Interviewer: The target is a thioesterase, with this sequence: MLHYWFTIGRMLVSRYTLPRVRFHDTIRRTFRVRLFDCDGLRVMTAAKYPMYMDFIRWEMIARSALFEAMMRRGLAPTLGSQKLIYRKPLKVWTRFSVELELAGYDDKWIYHIHRFEQRGELRALGITRALIWKRDVPMALAELLQEMGATGPMPAPEWVTALFVNDKALLEANAAGA

The starting minibinder is: ETPAEYERRRRLSDDVGDAFGMLFFTAFMLREARRSGESTGADIRRAERNFRAARREFERALRIFLRGTS

Here is the predicted structure of the unmutated complex.
């Protein structure tokens, strides 16, 4: 509960207190593992990594021209899928960073890489793909991003897109009475 | 702005953001306490105290930010 409100506060304030960024800039934030992040083993639980990933993506939006464009057009981002790979734990009270990088986008999906780092070491990797809706209808993402200053197509690397290639088939196999 | 100056501004900005988030939370809780038919007068007074404390902390964090980055 409180983590959510802190996330909103940091997101909104960062728009006014930190320099603006372009939607394709790499950004990094430092955090401290709090007791509420831990599940009794004194390490950050798997469930908290997506929350930090959400935070840094919303900060990028809040600090960029995407915020105005999304508000003006009534757009809402929707996370389609994410992959998390946990390498080493983050202990309670220690500092870590999350780096957000735009991996690329196509007509539908925007892909981001989230690197959880501590003491120069990668501790976890999070990869997301998301799309943007206008009143329950997807829009051509590339057109929006080009209006925001994208200089043309930016396809994500195959190692990123391959993570999600089976998603539709998996959903279909489980939806139609399979 | 030097890298050290930027990192200090970022840290102070996070402090303001956390305090603003708490202010939002306590404002929401106060509104809910006033709306609820189950709230006692003591419940409402506690929510009011929490809101005022959060407002003071936000004002303090903002002053520190403004001094530390000017």
């Amino acid at each position: 509960m409180l983590h959510y409100w802190f996330t909103i506060g940091r997101m909104l304030v960062s728009r006014y207190t930190l320099p603006r960024v372009r939607f394709h800039d790499t950004i990094r934030r430092t955090f401290r593992v709090r007791l509420f992040d831990c599940d009794g083993l004194r390490v950050m639980t798997a469930a908290k990594y997506p929350m930090y990933m959400d935070f840094i993506r919303w900060e990028m939006i809040a600090r960029s021209a995407l915020f105005e464009a999304m508000m003006r057009r009534g757009l809402a981002p929707t996370l389609g899928s994410q992959k998390l790979i946990y390498r080493k734990p983050l202990k309670v009270w220690t500092r870590f960073s999350v780096e957000l990088e735009l991996a690329g986008y196509d007509d539908k999906w925007i892909y981001h890489i989230h690197r959880f780092e501590q003491r120069g070491e990668l501790r976890a990797l999070g990869i997301t793909r998301a799309l943007i809706w206008k009143r329950d209808v997807p829009m051509a993402l590339a057109e929006l991003l080009q209006e925001m200053g994208a200089t043309g197509p930016m396809p994500a690397p195959e190692w990123v897109t391959a993570l999600f290639v089976n998603d539709k088939a998996l959903l279909e196999a489980n939806a139609a009475g399979a | 702005e030097t890298p050290a100056e930027y990192e200090r501004r970022r840290r102070l900005s996070d402090d303001v953001g956390d305090a603003f988030g708490m202010l939002f939370f306590t404002a929401f809780m106060l509104r809910e306490a006033r709306r609820s038919g189950e709230s006692t007068g003591a419940d409402i007074r506690r929510a009011e105290r929490n809101f005022r404390a959060a407002r003071r902390e936000f004002e303090r964090a903002l002053r520190i930010f403004l001094r530390g980055t000017s």

Designer: Every structure and binding outcome here comes from prediction, and none is measured.

Interviewer: What does F25->A, in the binder's first helix, do?

Designer: It is predicted to be harmless, with no gain, so the start remains the parent sequence, the best so far. F25 rests against target L2 and W5, while alanine reaches only W5. The L2 contact seems dispensable.

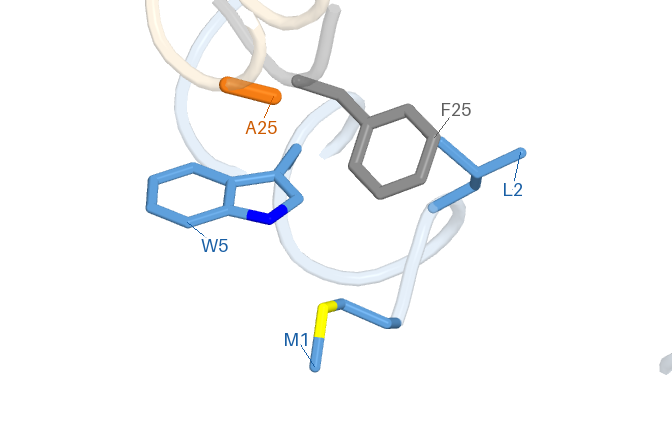
F25->A beside target M1, L2 and W5, with the old side chain gray, the new one orange and target residues blue. Here and below, any dashes link polar atoms that lie close in one sampled model; the text follows the consensus of the predictions, so the two can differ.

Interviewer: And R9->V with R10->H, earlier in that helix?

Designer: Predicted binding is about the same, and neither is kept. Valine gives up R9's hydrogen bond to the target's T17 backbone and its P19 contact, only grazing L18. Histidine loses a salt bridge to target E59, but removes a positive charge near target R29 and R63 and adds a backbone hydrogen bond with R29. Binder Y6 trades target P19 for a hydrogen bond to R28's backbone. Gains and losses may cancel.

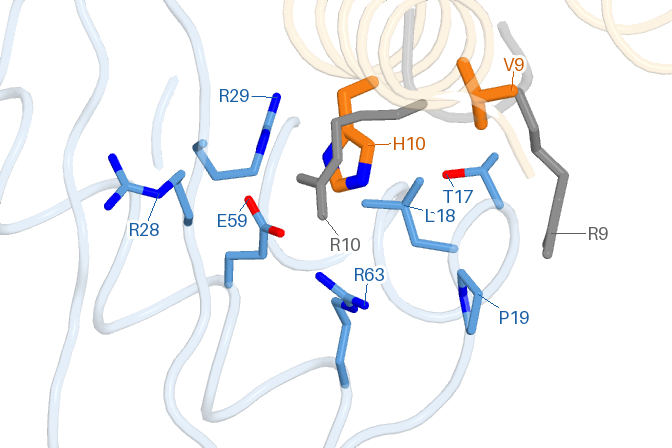
R9->V and R10->H with target T17, L18, P19, R28, R29, E59 and R63.

Interviewer: What about F20->Y?

Designer: It makes no real difference to predicted binding, so F20 stays. Both rings lie against target V13, and tyrosine also reaches G9, apparently without benefit.

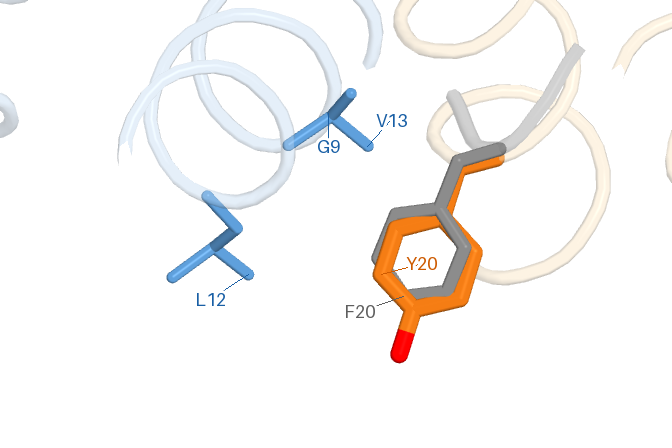
F20->Y near target G9, L12 and V13.

Interviewer: How does Y6->M with F24->L fare?

Designer: This variant is a far better predicted binder and becomes the parent sequence. Methionine keeps the contact with target P19, and leucine the one with W5. Binder F20 now reaches target L12, binder R9 shifts from target P19 to L18, and binder R10 leaves both target E59 and the like-charged R63. Slimmer hydrophobic side chains may let the helix settle better, but neither change can be credited alone.

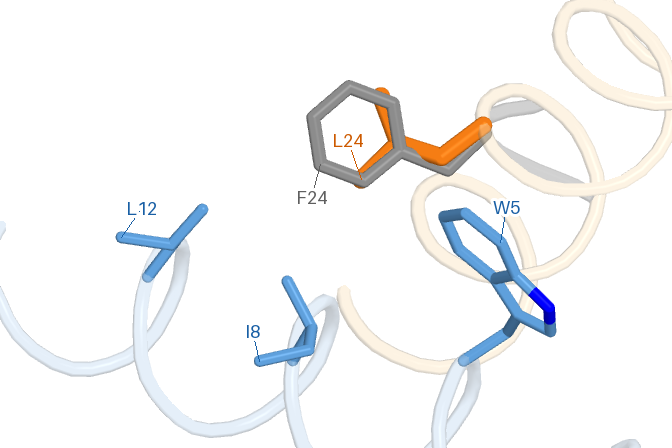
F24->L alongside target W5, I8 and L12.

Interviewer: Suppose the binder takes R10->K and V16->Y.

Designer: The pair is predicted to be very harmful and is dropped. Arginine lies against target R29 and makes a backbone hydrogen bond with it, whereas lysine finds no stable partner. Tyrosine keeps valine's contact with target V13 and extends to T17. Either the lost anchor or the added bulk could be responsible.

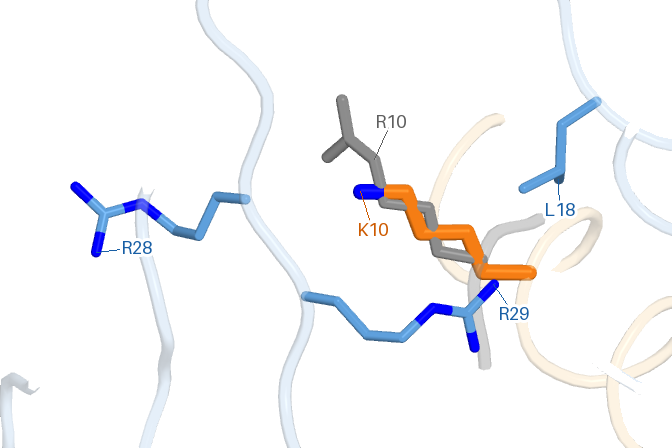
R10->K with target L18, R28 and R29.

Interviewer: What happens with G17->Q, midway along the first helix?

Designer: It gives a much poorer predicted binder, so glycine stays. G17 just brushes the target helix at G9, R10 and V13. Glutamine touches target V13 and hydrogen bonds to R29, but binder D14 loses its salt bridge to target R10, and binder D18 leaves target F6. Having no side chain here probably lets the helices approach closely.

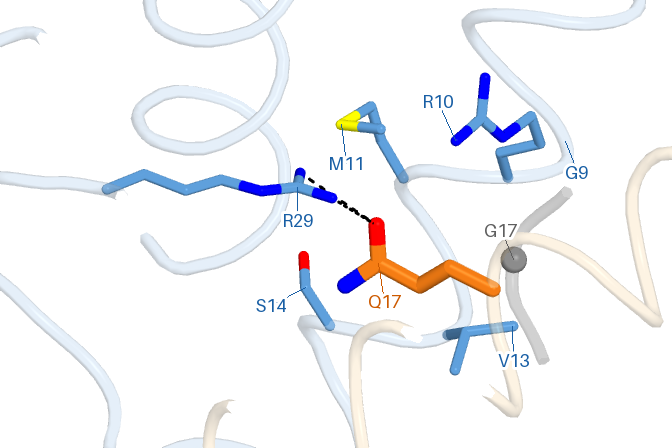
G17->Q among target G9, R10, M11, V13, S14 and R29.

Interviewer: And S13->N, one turn earlier?

Designer: That is predicted to be severely harmful and is set aside. Serine hydrogen bonds to target T17 and sits against L18. The variant cannot be placed reliably on the target, so its contacts are unknown. Asparagine may simply be too large.

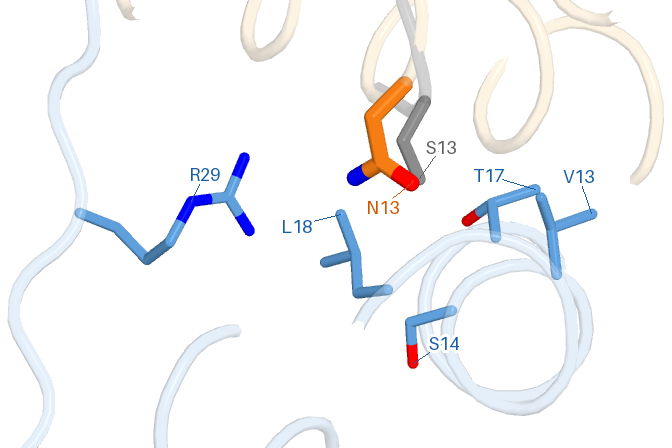
S13->N laid onto the parent's pose, with target V13, S14, T17, L18 and R29.

Interviewer: What does R10->E do in the binder?

Designer: It makes a better predicted binder, which becomes the parent sequence. Glutamate preserves the packing and backbone hydrogen bond with target R29, while replacing a like-charge pairing with a salt bridge. Binder E7 also settles against target T30. Turning repulsion into attraction is the likely benefit.

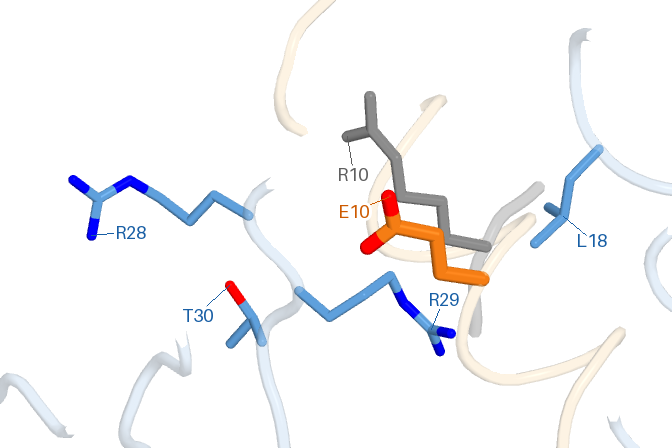
R10->E beside target L18, R28, R29 and T30.

Interviewer: How about F28->L, together with F65->Q in the second helix?

Designer: The result is a poorer predicted binder, and both phenylalanines stay. Leucine still meets target W5, but glutamine hardly reaches T17, which F65 covers. Binder R9 also loses its hydrogen bond to that threonine's backbone. This suggests a loosening around T17, though the two changes are not separated.

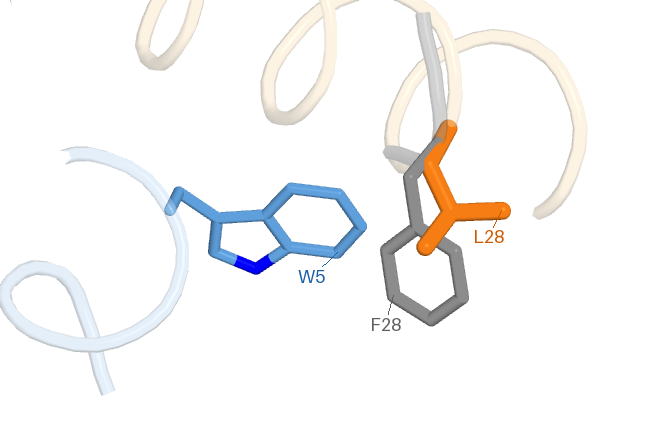
F28->L next to target W5.

Interviewer: What follows from F20->V?

Designer: The change is predicted to be harmless, but no improvement, and is not kept. Valine holds target G9 and V13 while losing L12, so an aromatic ring seems unnecessary here.

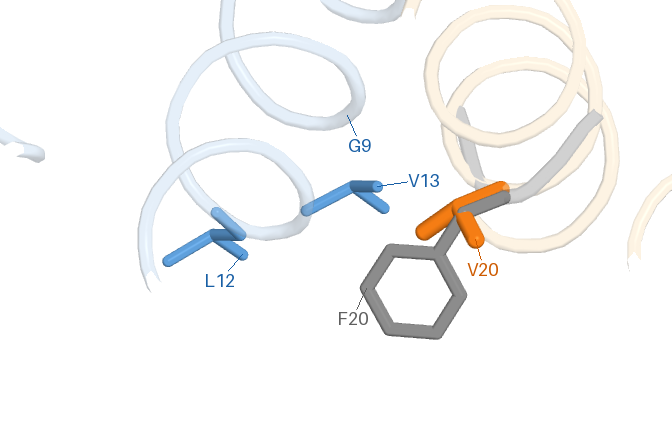
F20->V with target G9, L12 and V13.

Interviewer: And D14->W combined with F25->Y?

Designer: Together they are predicted to be very harmful, so the parent stands. D14 forms salt bridges with target R10 and R29. Tryptophan replaces those with packing against target R10, F31 and F55, while tyrosine adds target M1 to L2 and W5. The extra contact probably cannot repay the lost charge pairing, although tyrosine may share the blame.

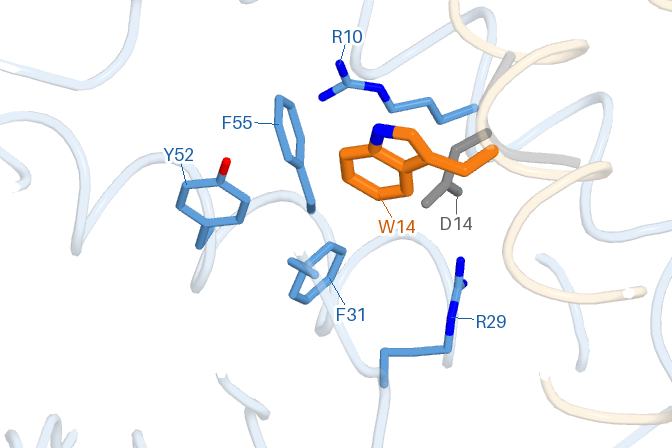
D14->W among target R10, R29, F31, Y52 and F55.

Interviewer: What about F20->L with L24->M?

Designer: Predicted binding holds level, and neither is carried forward. Leucine at 20 retains target G9 and V13 but not L12. Methionine at 24 keeps target W5 and adds I8. This hydrophobic stretch appears to accept several shapes.

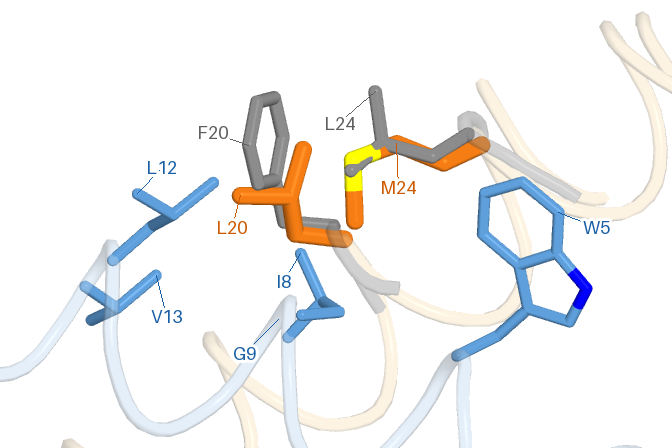
F20->L and L24->M along target W5, I8, G9, L12 and V13.

Interviewer: How do R9->M and E10->D turn out?

Designer: They make a far poorer predicted binder and are discarded. In the parent, R9 hydrogen bonds to the target's T17 backbone and E10 pairs with target R29. The variant has no trustworthy bound arrangement, so contacts cannot explain the drop. Aspartate keeps the charge with less reach, which might matter.

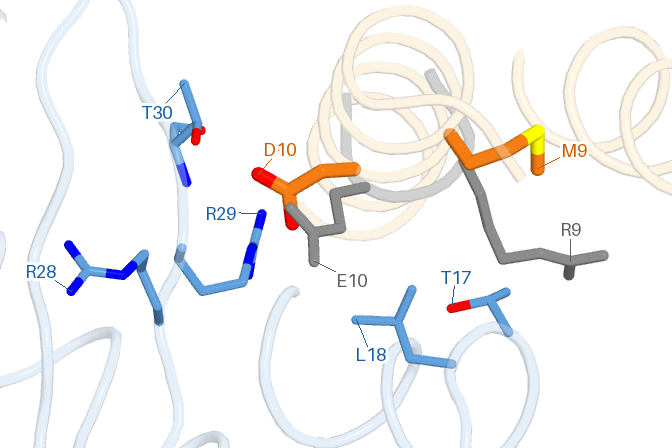
R9->M and E10->D laid onto the parent's pose, with target T17, L18, R28, R29 and T30.

Interviewer: And E10->N plus D14->A?

Designer: This pair is predicted to do considerable harm and is not adopted. Asparagine retains the backbone hydrogen bond with target R29 but loses the salt bridge, and alanine only skims target R10 and R29. Removing both acids plausibly leaves those arginines short of partners.

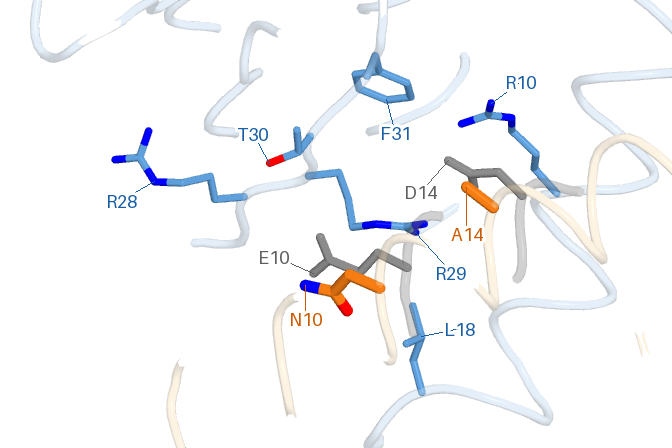
E10->N and D14->A with target R10, L18, R28, R29, T30 and F31.

Interviewer: What comes of R9->Y with F20->H?

Designer: It is a much poorer predicted binder, leaving the parent in place. R9 ordinarily meets target T17 and L18, and F20 covers target G9, L12 and V13. The variant's placement is too uncertain to read new contacts. A bulky ring at 9 or a more polar one at 20 could be at fault.

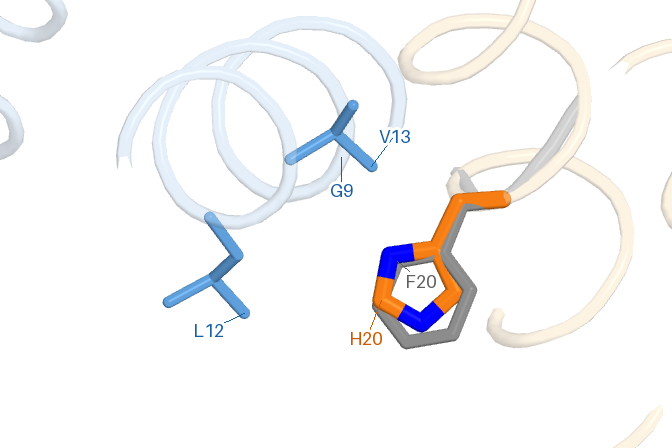
F20->H laid onto the parent's pose, near target G9, L12 and V13.

Interviewer: What about E1->M, at the binder's N terminus?

Designer: It is predicted to be neutral and is not kept. Neither side chain makes lasting contact with the target from this loop.

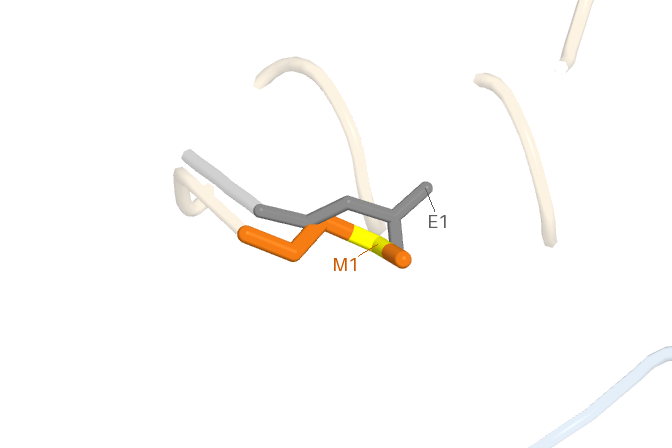
E1->M, with no target residue close enough to be drawn.

Interviewer: Which sequence comes out best overall?

Designer: The one carrying Y6->M, R10->E and F24->L. It is a far better predicted binder than the start, with a confidently modelled interface: ETPAEMERRERLSDDVGDAFGMLLFTAFMLREARRSGESTGADIRRAERNFRAARREFERALRIFLRGTS

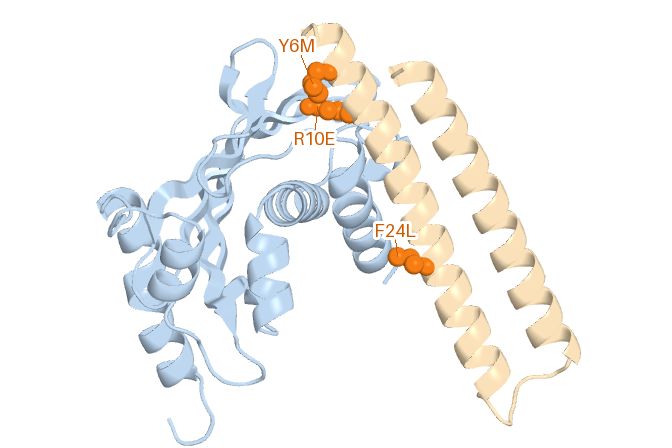
The final complex, with the target pale blue, the binder pale orange and the side chains that differ from the start as orange spheres.

Interviewer: So what does this target want from a binder?

Designer: The predictions favor a helix that offers acids to the target's arginines: binder E10 to R29, D14 to R10 and R29, D18 to R10, and E7 to R95. Only E10's benefit is isolated by a single change. They also favor small residues at binder 13 and 17, with S13 hydrogen bonding to target T17 and G17 leaving room for the target helix.

Hydrophobic contacts flank that center. Binder M6 meets target P19, and F65 covers target T17, whose backbone accepts a hydrogen bond from binder R9. Binder V16, F20, M22, L24, F25 and F28 line the target helix from L2 to V13. M6 and L24 are favored as a pair over the original aromatics, while position 20 tolerates valine or tyrosine and position 25 tolerates alanine.

The predictions argue against enlarging 13 or 17, placing arginine at 10, or stripping the acids from 10 and 14. On the less direct evidence of paired changes, they also discourage bulky rings at 14 or 16 and a polar residue at 65.